Mutating a nanobody against a Planctomycetia carrier domain

The target was a carrier domain-containing protein from Planctomycetia, possibly just one domain of it.

Target: MRTTDELLEALGNVVRQTFPDRDFPDSVDLDTRAFGDLGLASIDLVVLAERLDAHFGRRLPFGVFLKGLRDRGAEDLSLGDLVAFLQQHAG

Starting nanobody, numbered sequentially along the chain: QVQLVESVGGLVQPGDSLRLSCAASGPDVEINFMAWFRQVPGKEREFVSHIFNSGIIRYADSVEGRFTISRDSAKRTVYLQMNTLAPEDTAAYYCAAYTFPDDEDDDYERYLSWGQGTLVTVSS

Modelled complex:
């Protein structure tokens, strides 16, 4: 089982590797918003999801992740939301 | 594959409103987000707005306050209400839809579908 910090670091690395031509912060935290802070568009989430599947070696159930955001009334997608999802589904 | 059909666009005057719709058909799978993009000839396709099944909505800075995205999940349809149109809004508007898997079953696939686009012209 990976820690929150380990998953956050892995996630930050995957984001930078996925979009190498973009200017992302050197560090991210659990409150970093995918749309508001990183400037990702919805289509970037498609590419990111594919890279996360490859990174963890399994097809991650991102449909469940999005349903969880609805239940909390989220206005954006935070890296903390992703980390919690990865802890539960990536092992 | 999900198929997307956009409504007819139009020719309007500056300050007018126009409402676009995009209906999805095909396999009965949950569409996790629907979005609008637009493209001026000779330029890259740009993001306009998206709406996720979770309720997350975002607008490009250039349209925020003037455009409103909404959806009817029962009809698998997304709408774009475009108010206070300006000549800068002249473009082909494209609908997009995407699905994410709900479980790790290998029978589910990710796919992105695009509509064929509909032209909106705001006279100058």
């Amino acid at each position: 089982m990976r820690t929150t910090d380990e998953l956050l670091e892995a996630l930050g690395n995957v984001v930078r590797q996925t979009f190498p031509d973009r200017d992302f912060p050197d560090s991210v935290d659990l409150d970093t918003r995918a749309f508001g802070d990183l400037g990702l568009a919805s289509i970037d989430l498609v590419v990111l999801a594919e890279r996360l599947d490859a990174h963890f070696g399994r097809r991650l159930p991102f449909g469940v992740f999005l349903k969880g955001l609805r239940d909390r009334g989220a206005e954006d997608l935070s890296l903390g939301d992703l980390v919690a999802f990865l802890q539960q589904h990536a092992g | 594959q999900v198929q997307l059909v956009e409504s007819v666009g139009g020719l309007v005057q500056p300050g007018d409103s126009l409402r676009l719709s995009c209906a999805a058909s095909g396999p009965d799978v949950e569409i996790n987000f629907m979005a609008w993009f637009r493209q001026v000839p000779g330029k890259e396709r740009e993001f306009v707005s998206h709406i996720f099944n979770s309720g997350i909505i975002r607008y490009a800075d250039s349209v925020e306050g003037r455009f409103t995205i909404s959806r009817d999940s029962a009809k698998r349809t997304v709408y774009l209400q475009m108010n206070t149109l300006a000549p800068e809004d002249t473009a082909a508007y494209y609908c997009a839809a995407y699905t994410f898997p709900d479980d790790e079953d290998d029978d589910y696939e990710r796919y992105l579908s695009w509509g064929q686009g509909t032209l909106v012209t705001v006279s100058s």

All structures and binding effects here came from computation rather than measurement.

1. Valine in place of Ile56 in CDR2, with glutamate for Asp103 in CDR3, made a far poorer predicted binder than the start. Ile56 had rested against the target's Phe35, Glu75 and Asp76, while Asp103 only grazed its Pro61. The variant could not be placed reliably. The shorter valine may have left a gap, though neither mutation was tried alone.

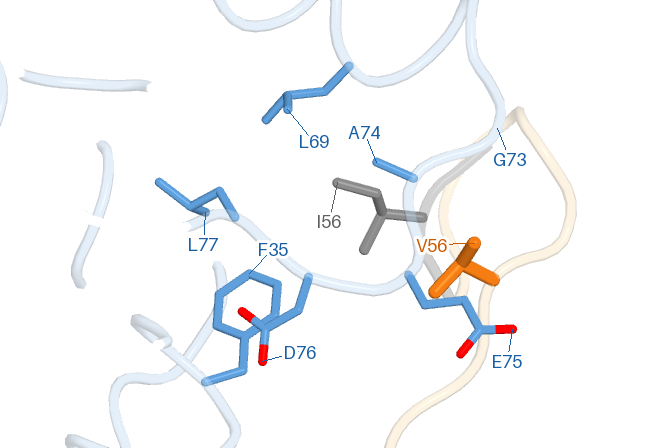
Valine replacing Ile56 near the target's Phe35, Glu75 and Asp76, with the old side chain gray, the new one orange and target residues blue. Here and below, any dashes link polar atoms that lie close in one sampled model; the description keeps to bonds found in a majority of the models.

2. With glutamate in place of Tyr108 in CDR3, the design was about as good a predicted binder as the start, which stayed the best. Both side chains only brushed the target's Arg59, so the new charge gained no salt bridge. Framework Trp114 lost contact with the target's Ile43, at little apparent cost.

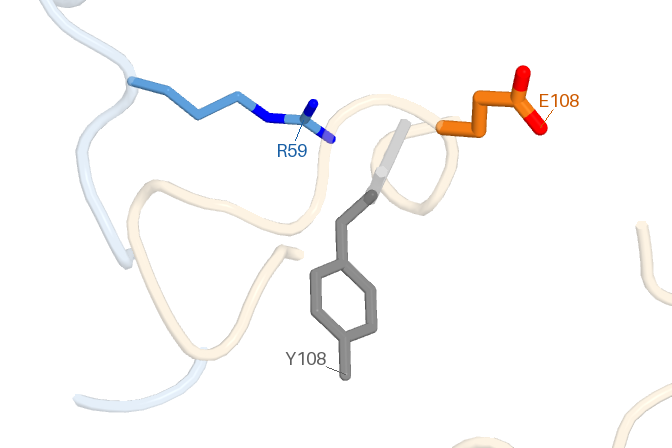
Glutamate replacing Tyr108 near the target's Arg59.

3. This design had tryptophan in place of Phe33 in CDR1, isoleucine for Arg58 in CDR2, and leucine for Glu104 and aspartate for Glu109 in CDR3. It was a much poorer predicted binder, with no dependable pose. Phe33 had touched the target's Ser42 and Val46, and the binder's Arg58 its Phe35. Glu104 had formed a salt bridge with the target's own Arg58, which leucine cannot do, while Glu109 was peripheral. Any of these mutations could have contributed.

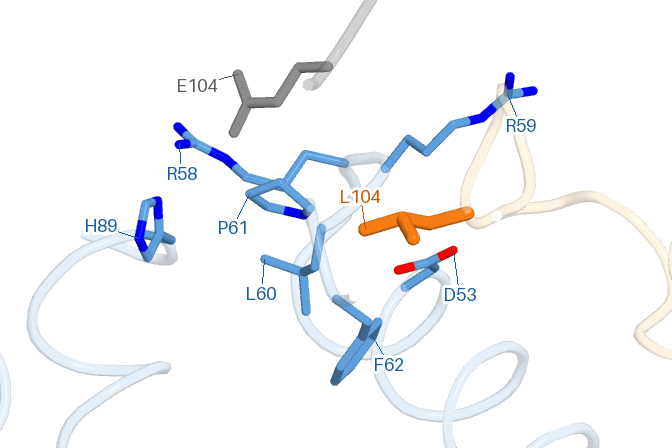
Leucine replacing Glu104, overlaid on the earlier pose, near the target's Arg58 and Arg59.

4. Arginine in place of Tyr98 and asparagine in place of Asp102, both in CDR3, gave a far poorer predicted binder. Tyr98 had leaned on the target's Val46, whereas Asp102 skimmed its Pro61, Gly63 and Val64. No clear pose emerged, perhaps because a long, charged arginine sits badly against valine.

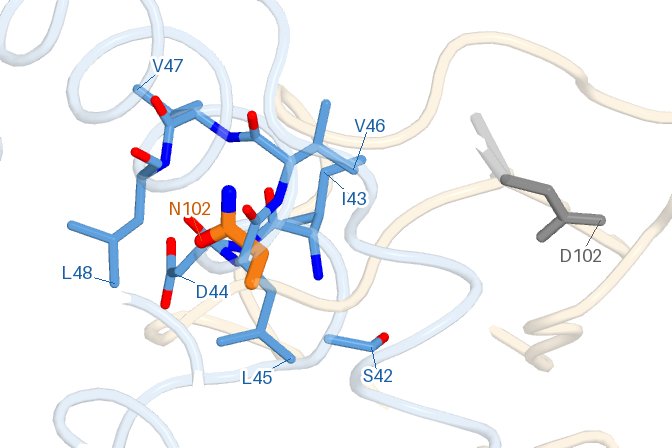
Asparagine replacing Asp102, overlaid on the earlier pose, with the target's Ser42 through Leu48.

5. CDR3 received histidine in place of both Phe100 and Leu112, and glutamate in place of both Asp103 and Asp105. The result was a much poorer predicted binder of uncertain placement. Phe100 had nestled against the target's Ala49, Phe62 and Leu66, and Leu112 against its Ile43. The aspartates had made little contact, so polar histidines on these greasy surfaces were the likelier cause.

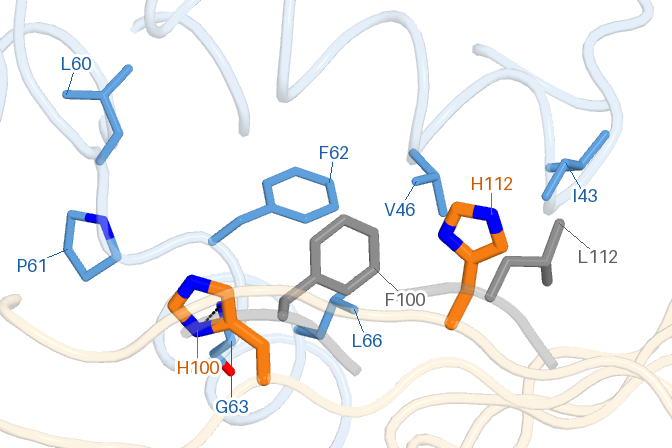
Histidines replacing Phe100 and Leu112, with the target's Ile43, Phe62 and Leu66.

6. Histidine in place of Phe52 in CDR2, with threonine for Asp105 in CDR3, produced a far poorer predicted binder. Phe52 had lain among the target's Phe35, Ser42, Leu45 and Leu66, while Asp105 had no steady partner. The variant found no convincing pose, suggesting that this mostly nonpolar patch needed more than a smaller, polar ring.

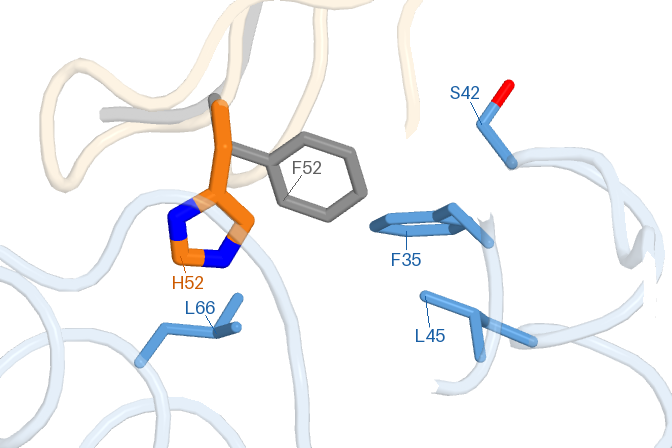
Histidine replacing Phe52, overlaid on the earlier pose, among the target's Phe35, Ser42, Leu45 and Leu66.

7. With proline in place of Glu104 and tryptophan in place of Arg110, both in CDR3, the nanobody was a much poorer predicted binder and could not be positioned with confidence. Arg110 had touched the target's Ala49 and Glu50, hydrogen-bonded to the Ala49 backbone and paired with Asp53. Tryptophan lacks the charge for that acidic patch, and proline could not keep Glu104's salt bridge. Either loss may have mattered.

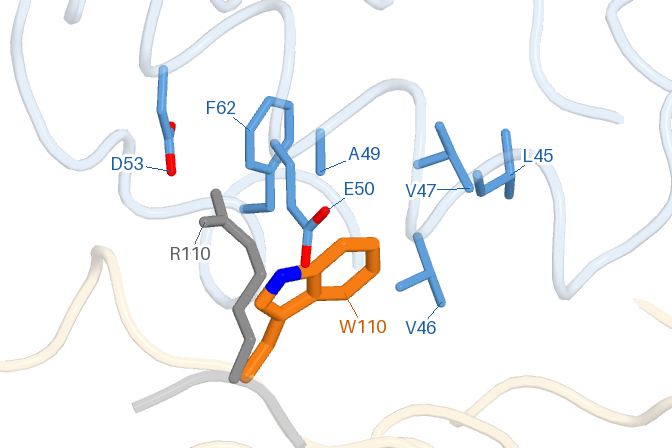
Tryptophan replacing Arg110, overlaid on the earlier pose, near the target's Ala49, Glu50 and Asp53.

8. Asparagine in place of Tyr108 left the design neither a better nor a poorer predicted binder, and was not kept. Like tyrosine, it just grazed the target's Arg59. The binder's Glu30 reached the target's Lys67, while the salt bridges of Glu104 and Arg110 and the Trp114 contact disappeared. Those bridges, then, did not seem indispensable.

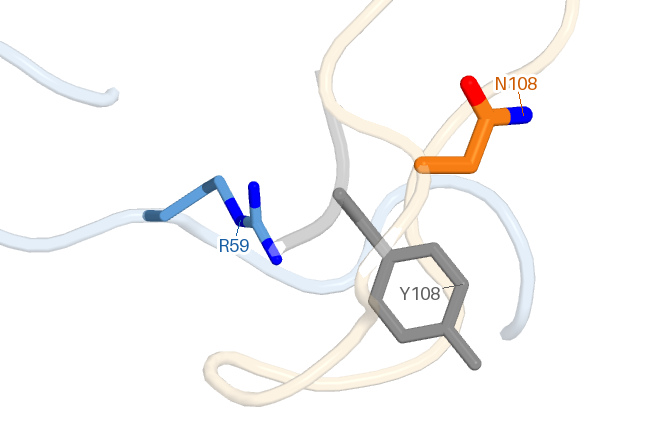
Asparagine replacing Tyr108 near the target's Arg59.

9. In CDR1, methionine went in place of Asn32 and serine in place of Phe33, and in CDR3 valine replaced Tyr98 and tyrosine replaced Pro101. This was a far poorer predicted binder, without a reliable pose. Asn32 had touched the target's Leu66, and both aromatic rings its Val46. Pro101 had met its Arg59 and made backbone hydrogen bonds with Phe62 and Gly63. Lost ring contacts or a loosened loop could each explain the drop.

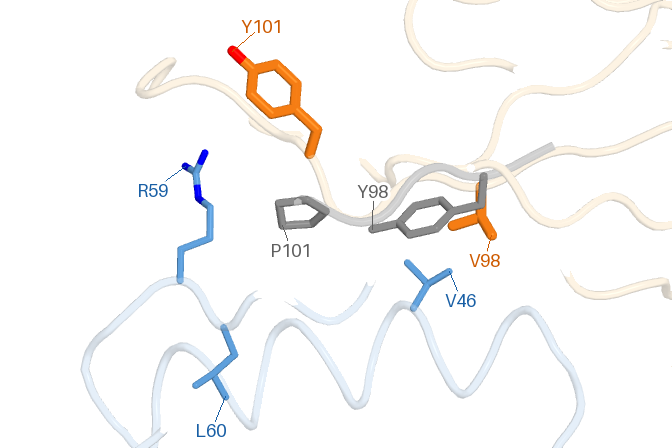
Tyrosine replacing Pro101 and valine replacing Tyr98, overlaid on the earlier pose, with the target's Val46, Arg59 and Leu60.

10. Lysine in place of Arg58 in CDR2 made a better predicted binder, and this became the best design so far. Arginine had rested on the target's Phe35, but lysine lay along its Leu40 and Ala41. The binder's His50 also reached Ala41 and Phe100 reached Leu45, though Ser54 left Leu69 and Trp114 left Ile43. The slimmer side chain probably fitted this target loop more easily, with no change in charge.

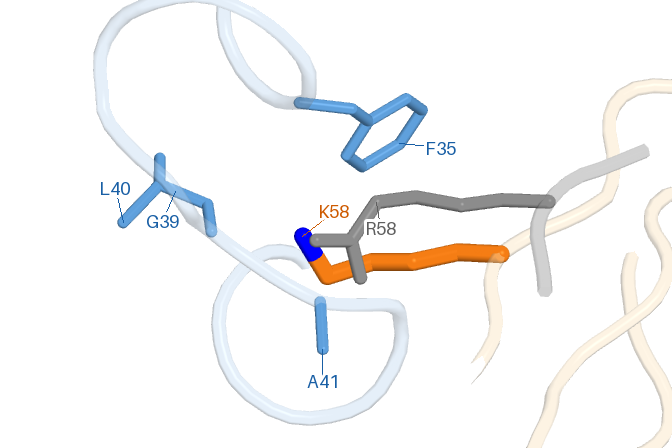
Lysine replacing Arg58 beside the target's Phe35, Leu40 and Ala41.

11. Tryptophan in place of Asn53 and asparagine in place of Lys58, both in CDR2, yielded a much poorer predicted binder than the best design so far. Asn53 had only brushed the target's Arg70, and Lys58 had lined its Leu40 and Ala41. The pose became uncertain, possibly because asparagine lacked lysine's reach and charge.

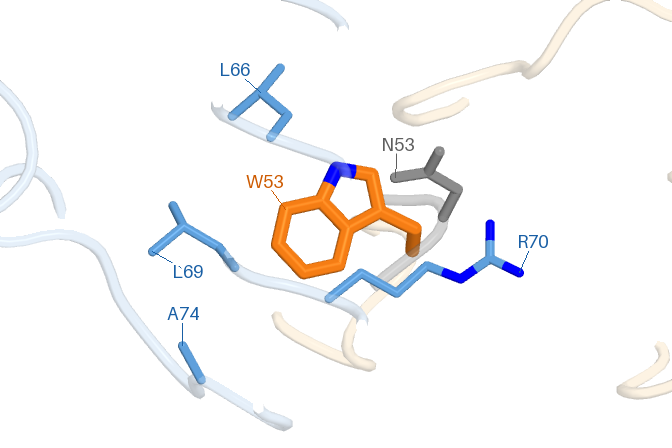
Tryptophan replacing Asn53 near the target's Leu69, Arg70 and Ala74.

12. On its own, lysine in place of Ile56 gave a far poorer predicted binder with no trustworthy pose. Isoleucine had fitted against the target's Phe35, Ala74, Glu75 and Asp76. A positive charge might look attractive beside those acids, but nonpolar contact apparently counted for more.

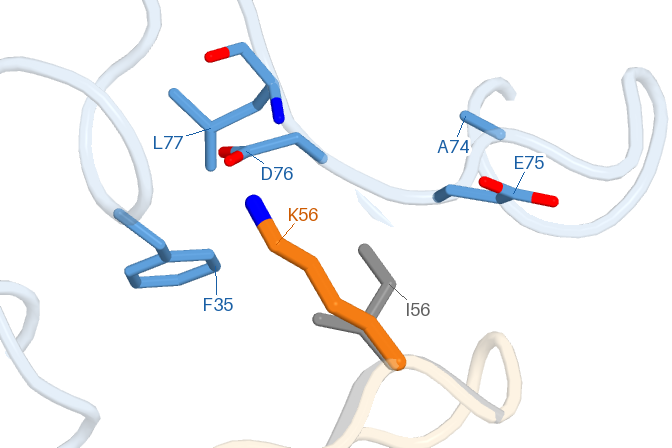
Lysine replacing Ile56, overlaid on the earlier pose, near the target's Phe35, Glu75 and Asp76.

13. A design with tryptophan in place of Asn53 and methionine in place of Ile56 was a poorer predicted binder. Trp53 settled on the target's Leu69 and Arg70, but the pose shifted and Met56 held only Phe35. The binder's His50 lost Phe35, and Phe52 lost Leu45 and Leu66. New contacts from Lys58 to the target's Gly39 backbone and from Phe100 to its Lys67 seemingly did not compensate.

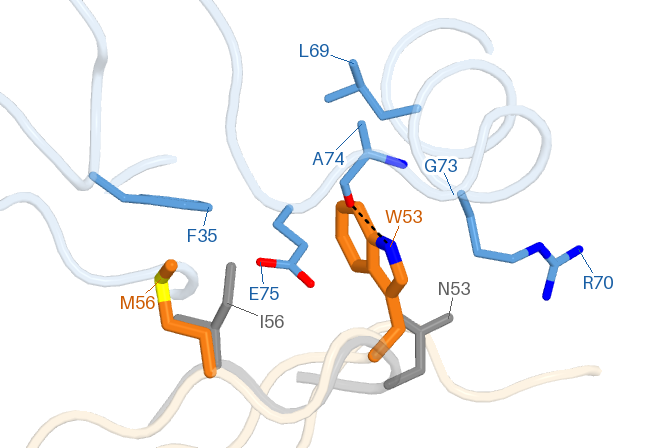
Methionine replacing Ile56 and tryptophan replacing Asn53, with the old binder overlaid on the new pose, near the target's Phe35, Leu69 and Arg70.

14. Tryptophan in place of Asn53 and methionine in place of Ile56 returned, joined by proline for Gly55 in CDR2 and asparagine for Tyr98. Together they made a better predicted binder than the best design so far and were carried forward. Trp53 covered the target's Leu69 and Arg70 and hydrogen-bonded to the Ala74 backbone. Pro55 touched Glu75, where glycine had made no steady contact, and Met56 kept all of isoleucine's partners. Asn98 only skimmed Val46 and Leu66, while the binder's Tyr111 gained Ala49, Glu50 and Asp53. Ser54, Lys58 and Phe100 each gave up some contact. The turnaround from design 13 came from Pro55, Asn98 or both, perhaps because proline stiffened CDR2.

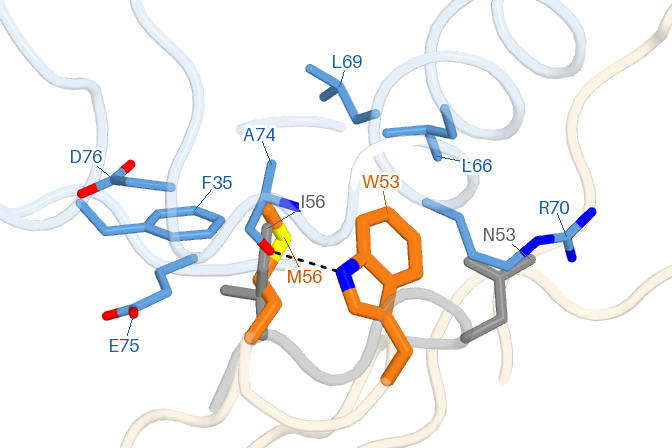
Methionine replacing Ile56 and tryptophan replacing Asn53, with the target's Phe35, Arg70, Ala74 and Glu75.

15. Lysine in place of Phe100 and isoleucine in place of Tyr108 gave a much poorer predicted binder that could not be placed reliably. Phe100 had sat against the target's Val46, Ala49, Phe62 and Leu66, and Tyr108 had a backbone hydrogen bond to its Arg59. Since position 108 had tolerated earlier mutations, a charge in the hydrophobic patch was the stronger suspect.

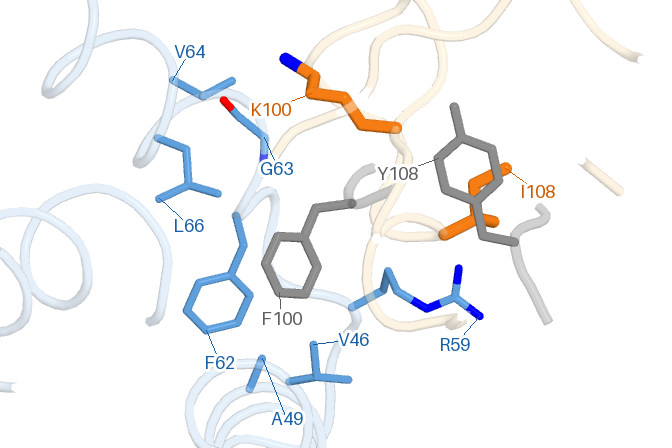
Lysine replacing Phe100 and isoleucine replacing Tyr108, overlaid on the earlier pose, with the target's Val46, Arg59, Phe62 and Leu66.

16. Tryptophan in place of Met34 in CDR1, with serine for Thr99 in CDR3, made a better predicted binder, which took over as the best design so far. Neither old residue had touched the target steadily, and of the new pair only Trp34 grazed its Ser42. Nearby, the binder's Phe33 traded Val46 for Phe35 and Leu45, while Phe52 left Phe35 and Ser42 and gained Leu69. The benefit was probably indirect, through the repositioning of these rings.

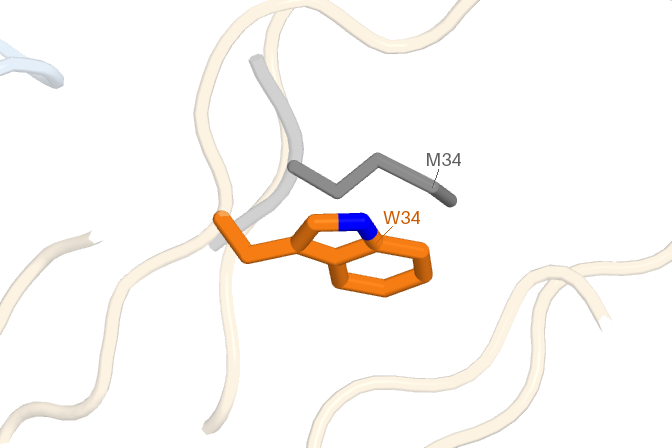
Tryptophan replacing Met34, with no target residue close enough to draw.

17. Leucine in place of both Phe33 and Phe52, asparagine for Lys58 and aspartate for Glu104 produced a far poorer predicted binder. The rings had spanned the target's Phe35, Ser42, Leu45, Leu66, Leu69 and Arg70, but the leucines touched only Ser42. Asn58 lost lysine's hydrogen bonds to the backbone of the target's Phe35 and Leu40, and Pro55 came away from Gly73 through Glu75. Small gains, including a salt bridge from Asp104 to the target's Arg58, apparently could not offset these losses.

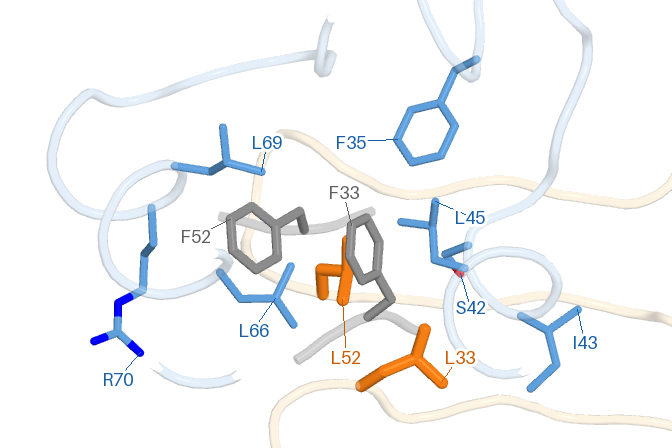
Leucines replacing Phe33 and Phe52, with the target's Phe35, Ser42, Leu45 and Leu66.

Design 16 was the best overall, a far better predicted binder than the start, with a confidently modelled interface. It carried Trp34, Trp53, Pro55, Met56, Lys58, Asn98 and Ser99.

Final nanobody: QVQLVESVGGLVQPGDSLRLSCAASGPDVEINFWAWFRQVPGKEREFVSHIFWSPMIKYADSVEGRFTISRDSAKRTVYLQMNTLAPEDTAAYYCAANSFPDDEDDDYERYLSWGQGTLVTVSS

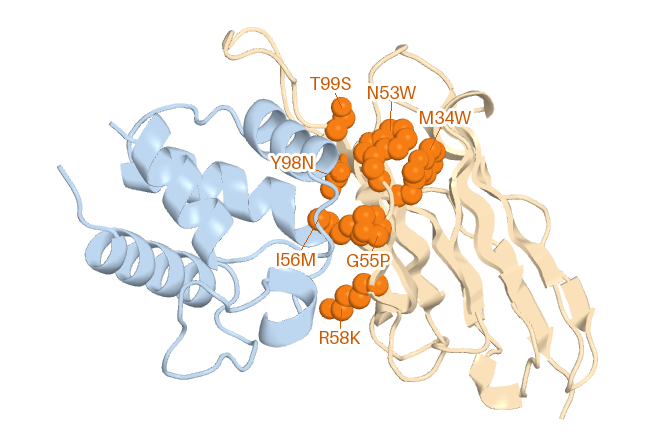
The final complex, with the target pale blue, the binder pale orange and the mutated side chains as orange spheres.

For this target, the predictions favor large hydrophobic rings at binder positions 33, 52 and 100, covering the target's Phe35, Leu45, Val46, Phe62, Leu66 and Leu69. They also favor a long nonpolar side chain at 56 and lysine at 58, within reach of the target's backbone at Phe35 and Leu40. In the final model, the binder's Arg110 paired with the target's Glu50 and Asp53, and Glu30 with its Arg70, while His50 and Asn98 hydrogen-bonded to Ser42 and Leu112 covered Ile43. Trp53 and Met56 helped only as a package with Pro55 and Asn98, and Trp34 was tried only with Ser99, so each set is best kept together. Position 108 appeared forgiving. The predictions argue against a positive charge at 56 and, less firmly because other mutations came along, against smaller or polar residues at 33, 52 and 100 or a short side chain at 58.